# Single Substitutions in a Minibinder against a YdhG-like Domain-Containing Protein

The target is the YdhG-like domain-containing protein from Lacticaseibacillus; the sequence shown may be one domain of it.

Target sequence: MGSLAEWYQRIPTPDDLTRVESLFANMQAQFPQLKLEFKWNQPMFTDHGTFIMGFNPSKKHLAVAIEPQTMTRFIPQIDKAGYDHSQIIRFPWHKPLDEQLIHDLIAYTIDQKKDATTFWQR

Starting design, a 70-residue minibinder: MSIKKMFYKLANFLVKLLKKLGDVNTAQIAAILYLIIDGSDDPEEILKSMIEFVKDVIEDIKKRKKKKKQ

In silico complex, binder last:
């Protein structure tokens, strides 16, 4: 399996990389309980051993995986932002990265999983 | 048919199989598999990551069944 350093090399442009690095730094500053883990060849935020949010880049977007319950709760906001969503949310590199939406997704998931004892939502 | 489309079909099939093995959140499993597929253009990398993930899900199913019997 690769490393986080190798993963960053998959991000298309230096500007895109800067946005992702800033996103990770800002979320960890705002949520000190988050850990940035590297599993299944991709980074993810966890909180007390539970899955919060996962990330992978492609040529045209940053893909984000979140809990199904969080996805359902935030469909109106995701739709308003114009992001494609199905099993994952796709944040196009050509649009601004909506860090407030990502913050709100993380906050909701942390709260929903505050009593969780397993990595996966049941 | 593209390689990615083939992997998405494989992911959907794997979700169904894992559901038969144990009580899993199929939407969550699908989301992680989709993330793995979407984030790479290298089929070998995709497959290795999907295998590792499926193994971890199976181990979680086994652990939960063991705790349920206690």
């Amino acid at each position: 399996m690769g490393s986080l350093a190798e993963w960053y090399q998959r991000i298309p442009t230096p500007d895109d990389l800067t946005r992702v690095e800033s996103l990770f730094a800002n979320m960890q500053a705002q949520f000190p309980q988050l850990k940035l883990e590297f599993k299944w060849n991709q980074p993810m935020f966890t909180d007390h051993g539970t899955f919060i949010m996962g990330f992978n880049p492609s040529k045209k977007h940053l893909a984000v995986a979140i809990e199904p319950q969080t996805m359902t709760r935030f469909i109106p906001q995701i739709d308003k932002a114009g992001y494609d969503h199905s099993q994952i949310i796709r944040f196009p590199w050509h649009k601004p990265l909506d860090e407030q939406l990502i913050h709100d997704l993380i906050a909701y998931t942390i709260d929903q999983k505050k009593d969780a004892t397993t990595f996966w939502q049941r | 048919m593209s390689i990615k489309k083939m992997f998405y079909k494989l992911a959907n099939f794997l979700v169904k199989l894992l559901k038969k093995l144990g009580d899993v959140n199929t939407a969550q499993i699908a989301a992680i598999l989709y993330l793995i597929i979407d984030g790479s253009d290298d089929p070998e990398e995709i497959l290795k990551s999907m295998i590792e993930f499926v193994k971890d899900v199976i181990e979680d199913i086994k652990k939960r069944k063991k705790k349920k019997k206690q």

Every structure and every binding outcome described here is a computational prediction; none comes from an assay.

## 1. Arg64Gln

Arg64 sits on the binder's third helix, where it packs against the target's Arg122, a residue of like charge. The substitution replaces it with neutral, polar glutamine.

Predicted outcome for Arg64Gln: no clear change in affinity. The starting design remains the best design so far.

Gln64 still packs on the target's Arg122. Elsewhere, the binder's Ile29 gains packing on Trp120 of the target, while the binder's Asp23 loses its salt bridge with Arg122. Removing the like charge may offer some relief, but the lost salt bridge could offset it.

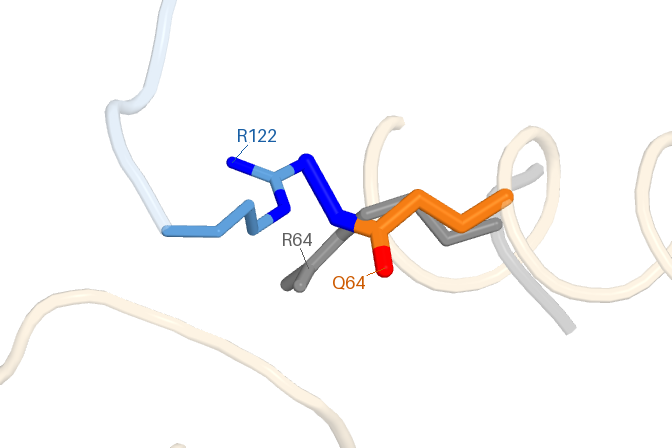
Close-up of Arg64Gln with the target's Arg122; the old side chain is gray, the new one orange and the target's residue blue. Each close-up shows one of several predicted models, with close polar atoms joined by dashes; only those that persist from model to model count as bonds in the text.

## 2. Gln28Arg

Gln28 lies on the binder's second helix. Its side chain hydrogen-bonds to the target's Glu67 and to the backbone of Gln121, and it packs on Pro68, Trp120 and Gln121. The substitution introduces a longer, positively charged side chain.

With Gln28Arg introduced, the predicted verdict for binding is improvement. The variant becomes the best design so far, and Arg28 is carried forward.

Arg28 forms a salt bridge with the target's Glu67, packs on Phe51 and Glu67, and hydrogen-bonds to the backbone of Phe119, Trp120 and Gln121. The binder's Ile32 exchanges packing on Trp120 for packing on Phe119. The likely gain is a positive charge set against Glu67, which seems to outweigh the nearby like charge of the target's Lys113.

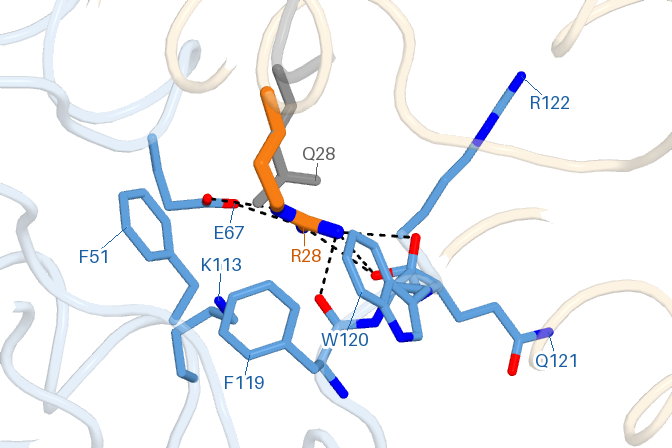
Close-up of Gln28Arg with the target's Phe51, Glu67, Lys113, Phe119, Trp120, Gln121 and Arg122.

## 3. Ser40Tyr

Ser40 belongs to the loop after the binder's second helix and makes only marginal contact with the target's Arg10. The substitution puts a large aromatic side chain in place of a small one.

Against the target, the Ser40Tyr variant is predicted to perform far worse than the best design so far, which stays unchanged.

Tyr40 nevertheless gains contacts: it hydrogen-bonds to the target's Arg10 and to both the side chain and backbone of Asn41, and it packs on Arg10, Asn41 and Asn56. The contacts therefore do not explain the loss. One possibility is that the much larger side chain is poorly accommodated in this loop.

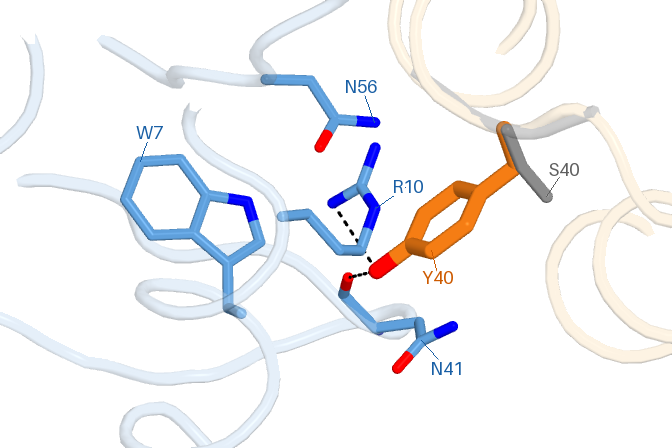
Close-up of Ser40Tyr with the target's Trp7, Arg10, Asn41 and Asn56.

## 4. Asp23Gln

Asp23 is in the loop before the binder's second helix and forms a salt bridge with the target's Arg122. Glutamine keeps the polarity but removes the negative charge.

Provided Asp23Gln is present, the binder's hold on the target is expected to stay about the same. Asp23 is retained in the best design so far.

Gln23 has no lasting contact with the target. The binder's Arg28, however, gains a hydrogen bond to the backbone of Arg122, which may compensate for the missing salt bridge.

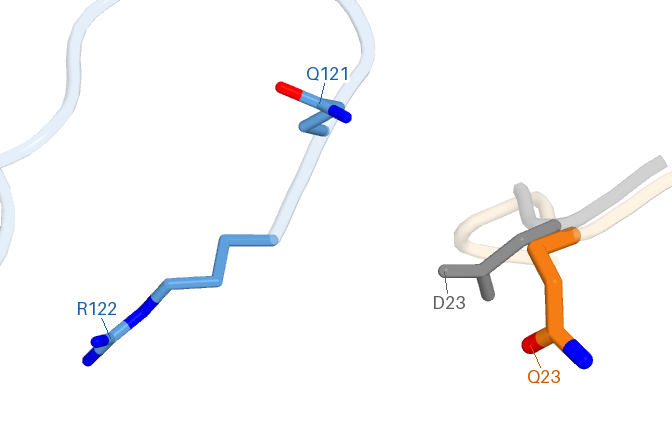
Close-up of Asp23Gln with the target's Gln121 and Arg122.

## 5. Arg28Tyr

This substitution returns to position 28, where Arg28 holds the salt bridge with the target's Glu67 and the hydrogen bonds to the backbone of Phe119, Trp120 and Gln121. Tyrosine offers an aromatic ring and no positive charge.

Once Arg28Tyr is introduced, the design becomes a much weaker binder by prediction. Arg28 stays.

Tyr28 packs on the target's Phe51, Glu67, Pro68 and Trp120, but the salt bridge and backbone hydrogen bonds are gone. New packing by the binder's Asn25, Ala30 and Asp56 does not rescue the variant. The probable cost is an unpaired Glu67.

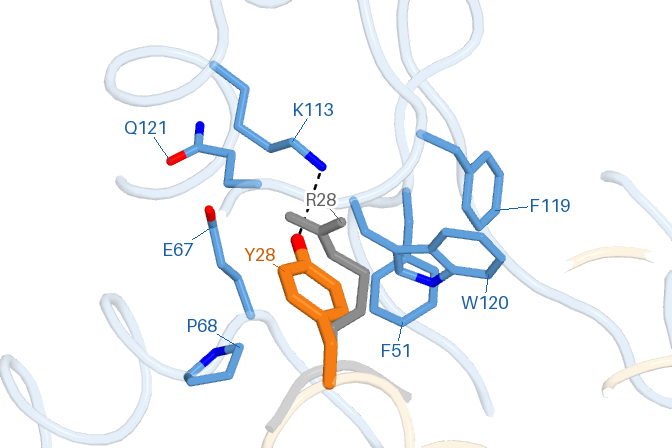
Close-up of Arg28Tyr with the target's Phe51, Glu67, Pro68, Lys113, Phe119, Trp120 and Gln121.

## 6. Asp56Tyr

Asp56, on the binder's third helix, hydrogen-bonds to the target's Trp40 and packs on Trp120. The substitution exchanges a small acidic side chain for a bulky aromatic one.

Predicted outcome for Asp56Tyr: a large loss of affinity. The best design so far is unchanged.

Tyr56 packs on both target tryptophans, but the hydrogen bond to Trp40 disappears. The binder's Arg28 also shifts, giving up Phe51 and the backbone of Phe119 for packing on Pro68, Trp120 and Gln121. The added bulk may disturb this neighboring network, although the contacts alone do not settle the matter.

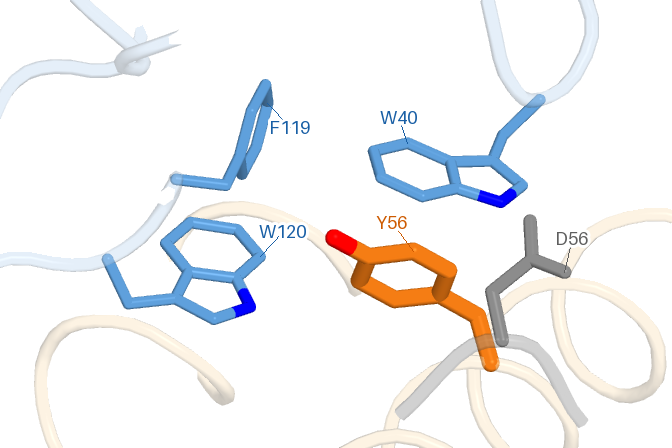
Close-up of Asp56Tyr with the target's Trp40, Phe119 and Trp120.

## 7. Tyr34Gly

Tyr34 sits on the binder's second helix and packs on the target's Gln87. Glycine removes the side chain altogether.

If Tyr34Gly is introduced, the predicted verdict for binding is impairment. Tyr34 is kept.

Gly34 makes only slight contact with the target's Ile88, and the packing on Gln87 is lost. Glycine also tends to destabilize helices, so the variant may suffer both at the interface and within the binder.

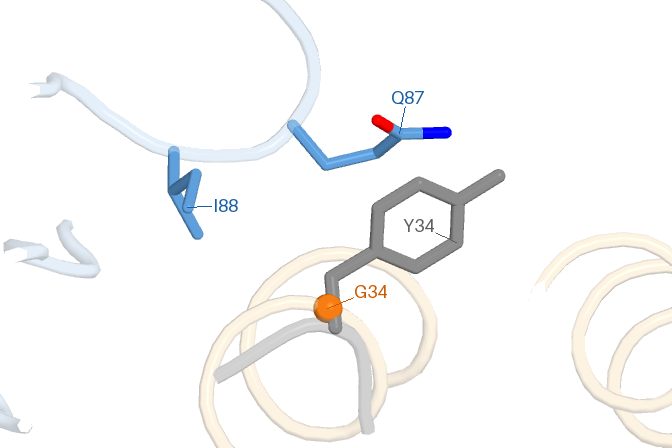
Close-up of Tyr34Gly with the target's Gln87 and Ile88.

## 8. Arg28Asp

Position 28 is tested again, this time with its charge reversed. Arg28 still pairs with the target's Glu67, packs on Phe51 and reaches the backbone of Phe119, Trp120 and Gln121.

Against the target, the Arg28Asp variant is predicted to perform far worse than the best design so far, which is left as it was.

Asp28 forms a salt bridge with the target's Lys113 but now lies close to Glu67, a like charge. The backbone hydrogen bonds vanish, as does the packing of the binder's Ile32 on Phe119 and Asp38 on His61. The new salt bridge apparently cannot repay the loss of the Glu67 pairing.

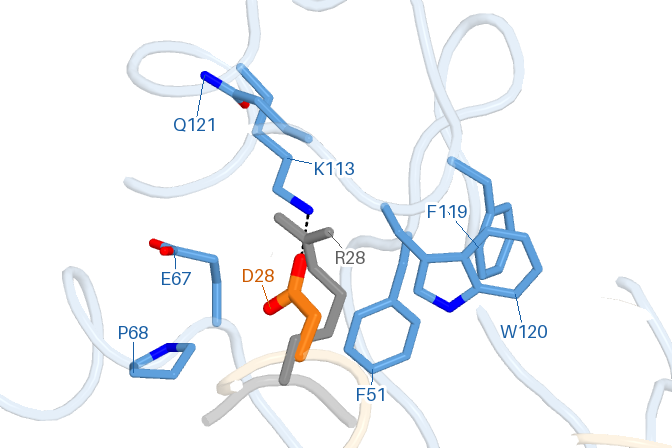
Close-up of Arg28Asp with the target's Phe51, Glu67, Pro68, Lys113, Phe119, Trp120 and Gln121.

## 9. Tyr34Arg

Here Tyr34, which packs on the target's Gln87, is replaced by a long, positively charged side chain.

Provided Tyr34Arg is present, the binder's hold on the target is expected to loosen greatly. Tyr34 remains in place.

Arg34 hydrogen-bonds to the target's Gln87 but sits near Arg90, a like charge. The binder's Arg28 also loses its contacts with Phe51 and the backbone of Phe119, packing instead on Pro68, Trp120 and Gln121. Repulsion from Arg90 is a plausible contributor.

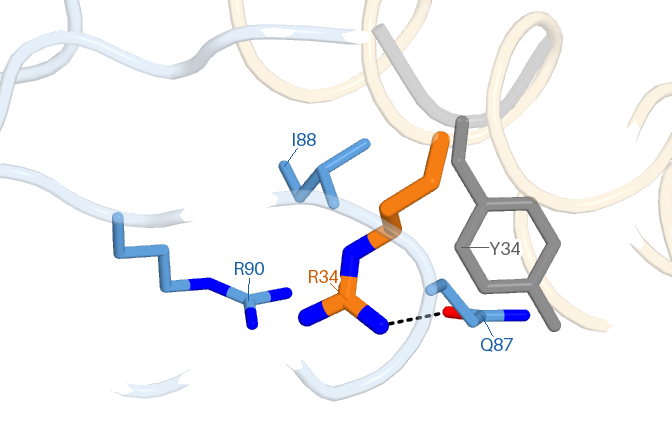
Close-up of Tyr34Arg with the target's Gln87, Ile88 and Arg90.

## 10. Arg28Trp

Tryptophan now takes the place of Arg28, and with it the salt bridge to the target's Glu67 and the backbone hydrogen bonds are at stake.

Once Arg28Trp is introduced, the design becomes a weaker binder by prediction. Arg28 is again retained.

Trp28 packs widely, on the target's Trp40, Phe51, Pro68, Phe119 and Trp120. The binder's Asn25 gains contacts with Gln121 and Arg122, while Ile32, Phe53 and Val57 each lose an aromatic contact. Broad aromatic packing seems not to replace the charge pairing with Glu67.

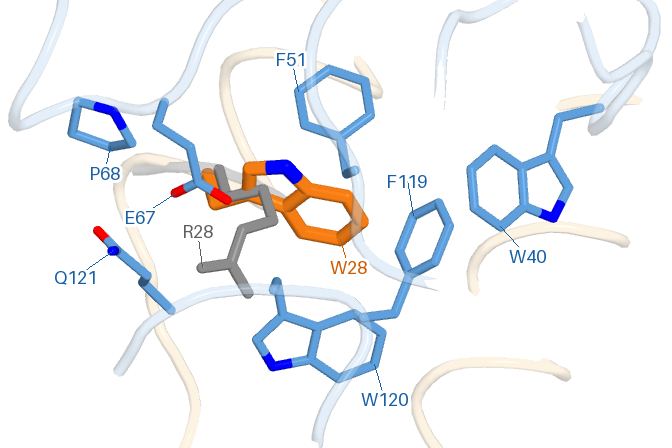
Close-up of Arg28Trp with the target's Trp40, Phe51, Glu67, Pro68, Phe119, Trp120 and Gln121.

## 11. Leu35Lys

Leu35, on the binder's second helix, packs on the target's Gln42, Gly54, Phe55, Asn56, Ala63, Val64 and Ala65; its backbone also hydrogen-bonds to Asn56. The substitution places a charged side chain in this largely nonpolar pocket.

Predicted outcome for Leu35Lys: a large loss of affinity. Leu35 stays in the best design so far.

Lys35 keeps only packing on the target's Asn56, and the whole binder shifts in its modelled position. The binder's Arg28 loses its packing on Phe51 and Glu67. The likely reason is that a charged group is poorly suited to nonpolar surroundings.

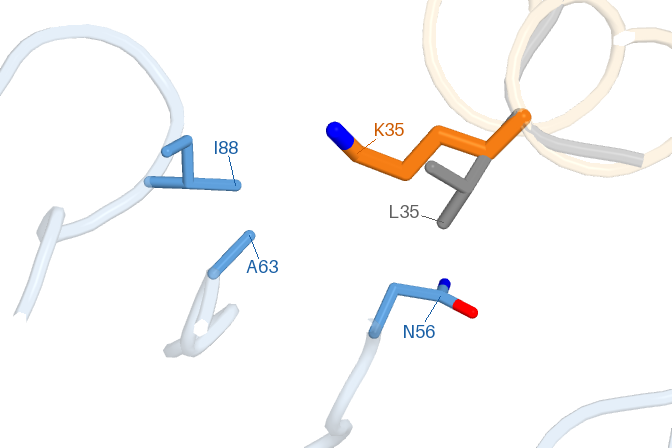
Close-up of Leu35Lys with the target's Asn56, Ala63 and Ile88, the old binder laid onto the new pose.

## 12. Phe53Val

Phe53 is on the binder's third helix and packs on the target's Trp40 and Trp120. Valine is still hydrophobic but smaller, and it lacks the aromatic ring.

With Phe53Val introduced, the predicted verdict for binding is improvement. This variant becomes the best design so far, carrying both Arg28 and Val53.

Val53 still packs on both target tryptophans. The binder's Ile29 and Ile32 gain packing on Trp120, while Asp56 packs on Trp40 instead of hydrogen-bonding to it. The smaller side chain may leave room for the isoleucines to approach Trp120.

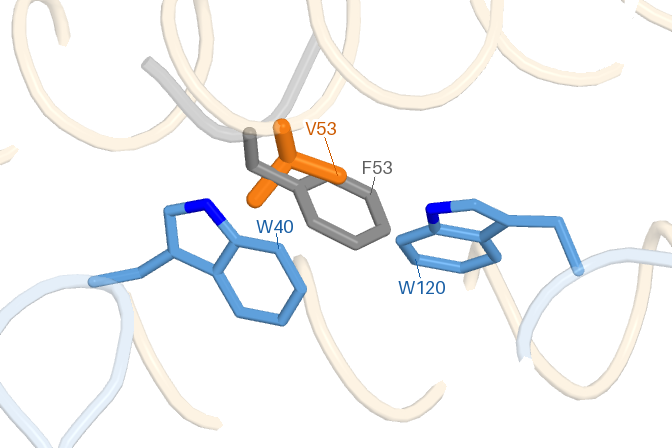
Close-up of Phe53Val with the target's Trp40 and Trp120.

## 13. Arg28Leu

In the Val53 background, Arg28 keeps its salt bridge with the target's Glu67 and its backbone hydrogen bonds. Leucine is hydrophobic and uncharged.

Against the target, the Arg28Leu variant is predicted to perform worse than the best design so far, so Arg28 is kept.

Leu28 packs on the target's Phe51 and Trp120. The binder's Asn25 now hydrogen-bonds to Glu67 and packs on Arg122, but this appears to be only partial compensation for the lost positive charge.

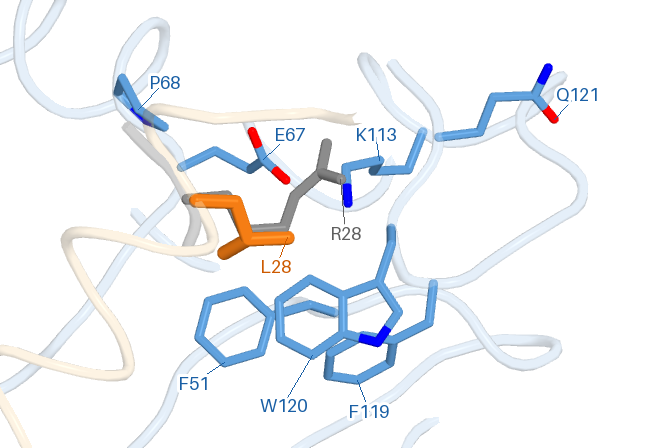
Close-up of Arg28Leu with the target's Phe51, Glu67, Pro68, Lys113, Phe119, Trp120 and Gln121.

## 14. Asp38Trp

Asp38, near the end of the binder's second helix, forms a salt bridge with the target's Arg90, hydrogen-bonds to His61 and packs on His61 and Ile88. The substitution brings in a large aromatic side chain.

Provided Asp38Trp is present, the binder's hold on the target is expected to loosen greatly. Asp38 is retained.

Trp38 packs on the target's Ser58, His61, Ala63, Ile88 and Arg90, yet the salt bridge and hydrogen bond are lost. Losing the negative charge opposite Arg90 is the simplest explanation.

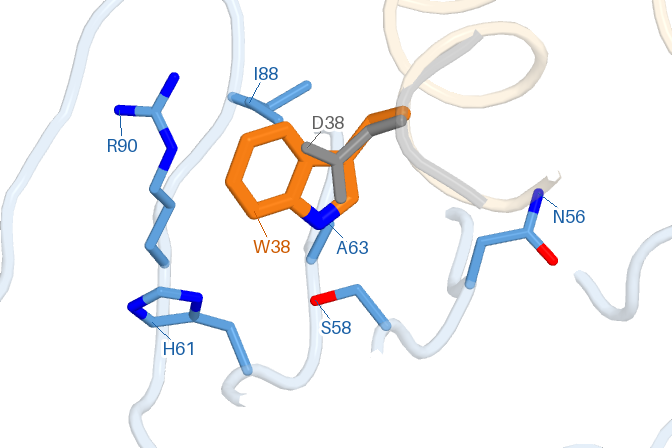
Close-up of Asp38Trp with the target's Asn56, Ser58, His61, Ala63, Ile88 and Arg90.

## 15. Arg28Tyr, with Val53

The substitution from the fifth trial is repeated, now with Val53 in place of Phe53. Arg28 has the same contacts as before, including the salt bridge with the target's Glu67.

Once Arg28Tyr is introduced, the design again becomes a weaker binder by prediction, though the drop is less severe than with Phe53. Arg28 stays.

Tyr28 packs on the target's Phe51, Glu67, Pro68 and Gln121, and it hydrogen-bonds to Lys113. That new bond may soften the loss, but Glu67 still lacks its positively charged partner.

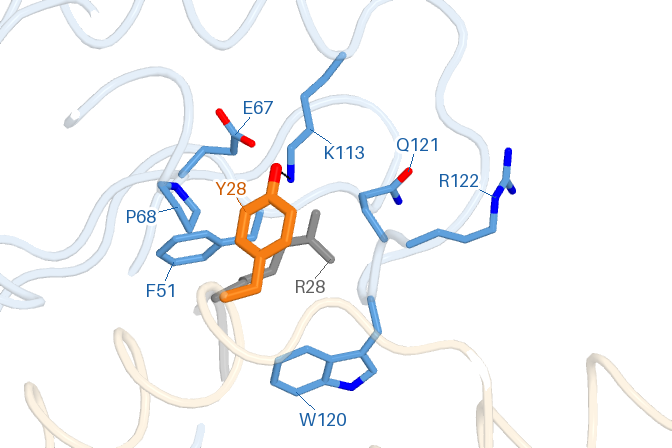
Close-up of Arg28Tyr in the Val53 background with the target's Phe51, Glu67, Pro68, Lys113, Trp120, Gln121 and Arg122.

## 16. Arg64Tyr

In the best design so far, Arg64 packs on the target's Gln121. Tyrosine replaces its charge with an aromatic ring.

Predicted outcome for Arg64Tyr: no clear change in affinity. Arg64 remains.

Tyr64 makes only slight contact with the target's Gln121. The side chain at this position probably contributes little to binding.

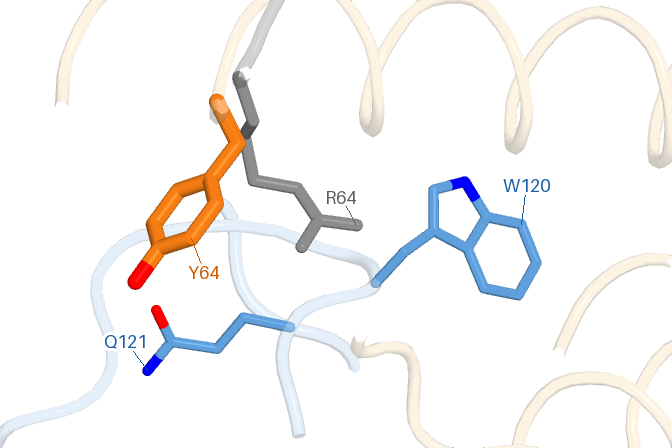
Close-up of Arg64Tyr with the target's Trp120 and Gln121.

## The final design

The overall best is the variant from the twelfth trial, which differs from the starting design by Gln28Arg and Phe53Val. It is predicted to bind far better than the start.

Final design: MSIKKMFYKLANFLVKLLKKLGDVNTARIAAILYLIIDGSDDPEEILKSMIEVVKDVIEDIKKRKKKKKQ

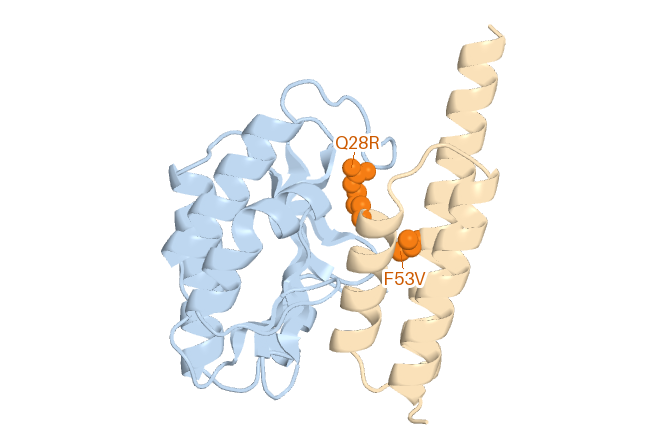
The whole final complex, with the target pale blue, the binder pale orange and the side chains that differ from the start shown as orange spheres.

## What this target wants from a binder

The predictions favor a positive charge at binder position 28, facing the target's Glu67. Arginine outperforms glutamine there, and tyrosine, tryptophan, leucine and aspartate all fall short of arginine, even when they gain other contacts. Position 38 favors aspartate, which pairs with the target's Arg90; tryptophan packs more widely but loses that pairing.

Position 35 calls for a hydrophobic side chain such as leucine in the pocket lined by the target's Phe55, Ala63, Val64 and Ala65, and lysine is a poor fit. Near the target's Trp40 and Trp120, a compact hydrophobic residue at position 53 is preferred, with valine ahead of phenylalanine. Aspartate suits position 56 better than tyrosine. Position 34 favors tyrosine over both glycine and arginine, the latter lying close to Arg90.

Positions 23 and 64 look tolerant, since the changes tried there make no clear difference. At position 40, the small serine is favored over tyrosine, for reasons the contacts leave open. The broader caution is that added contacts do not guarantee a better prediction: bulk or aromatic surface gained at the expense of a well-placed charge is best avoided.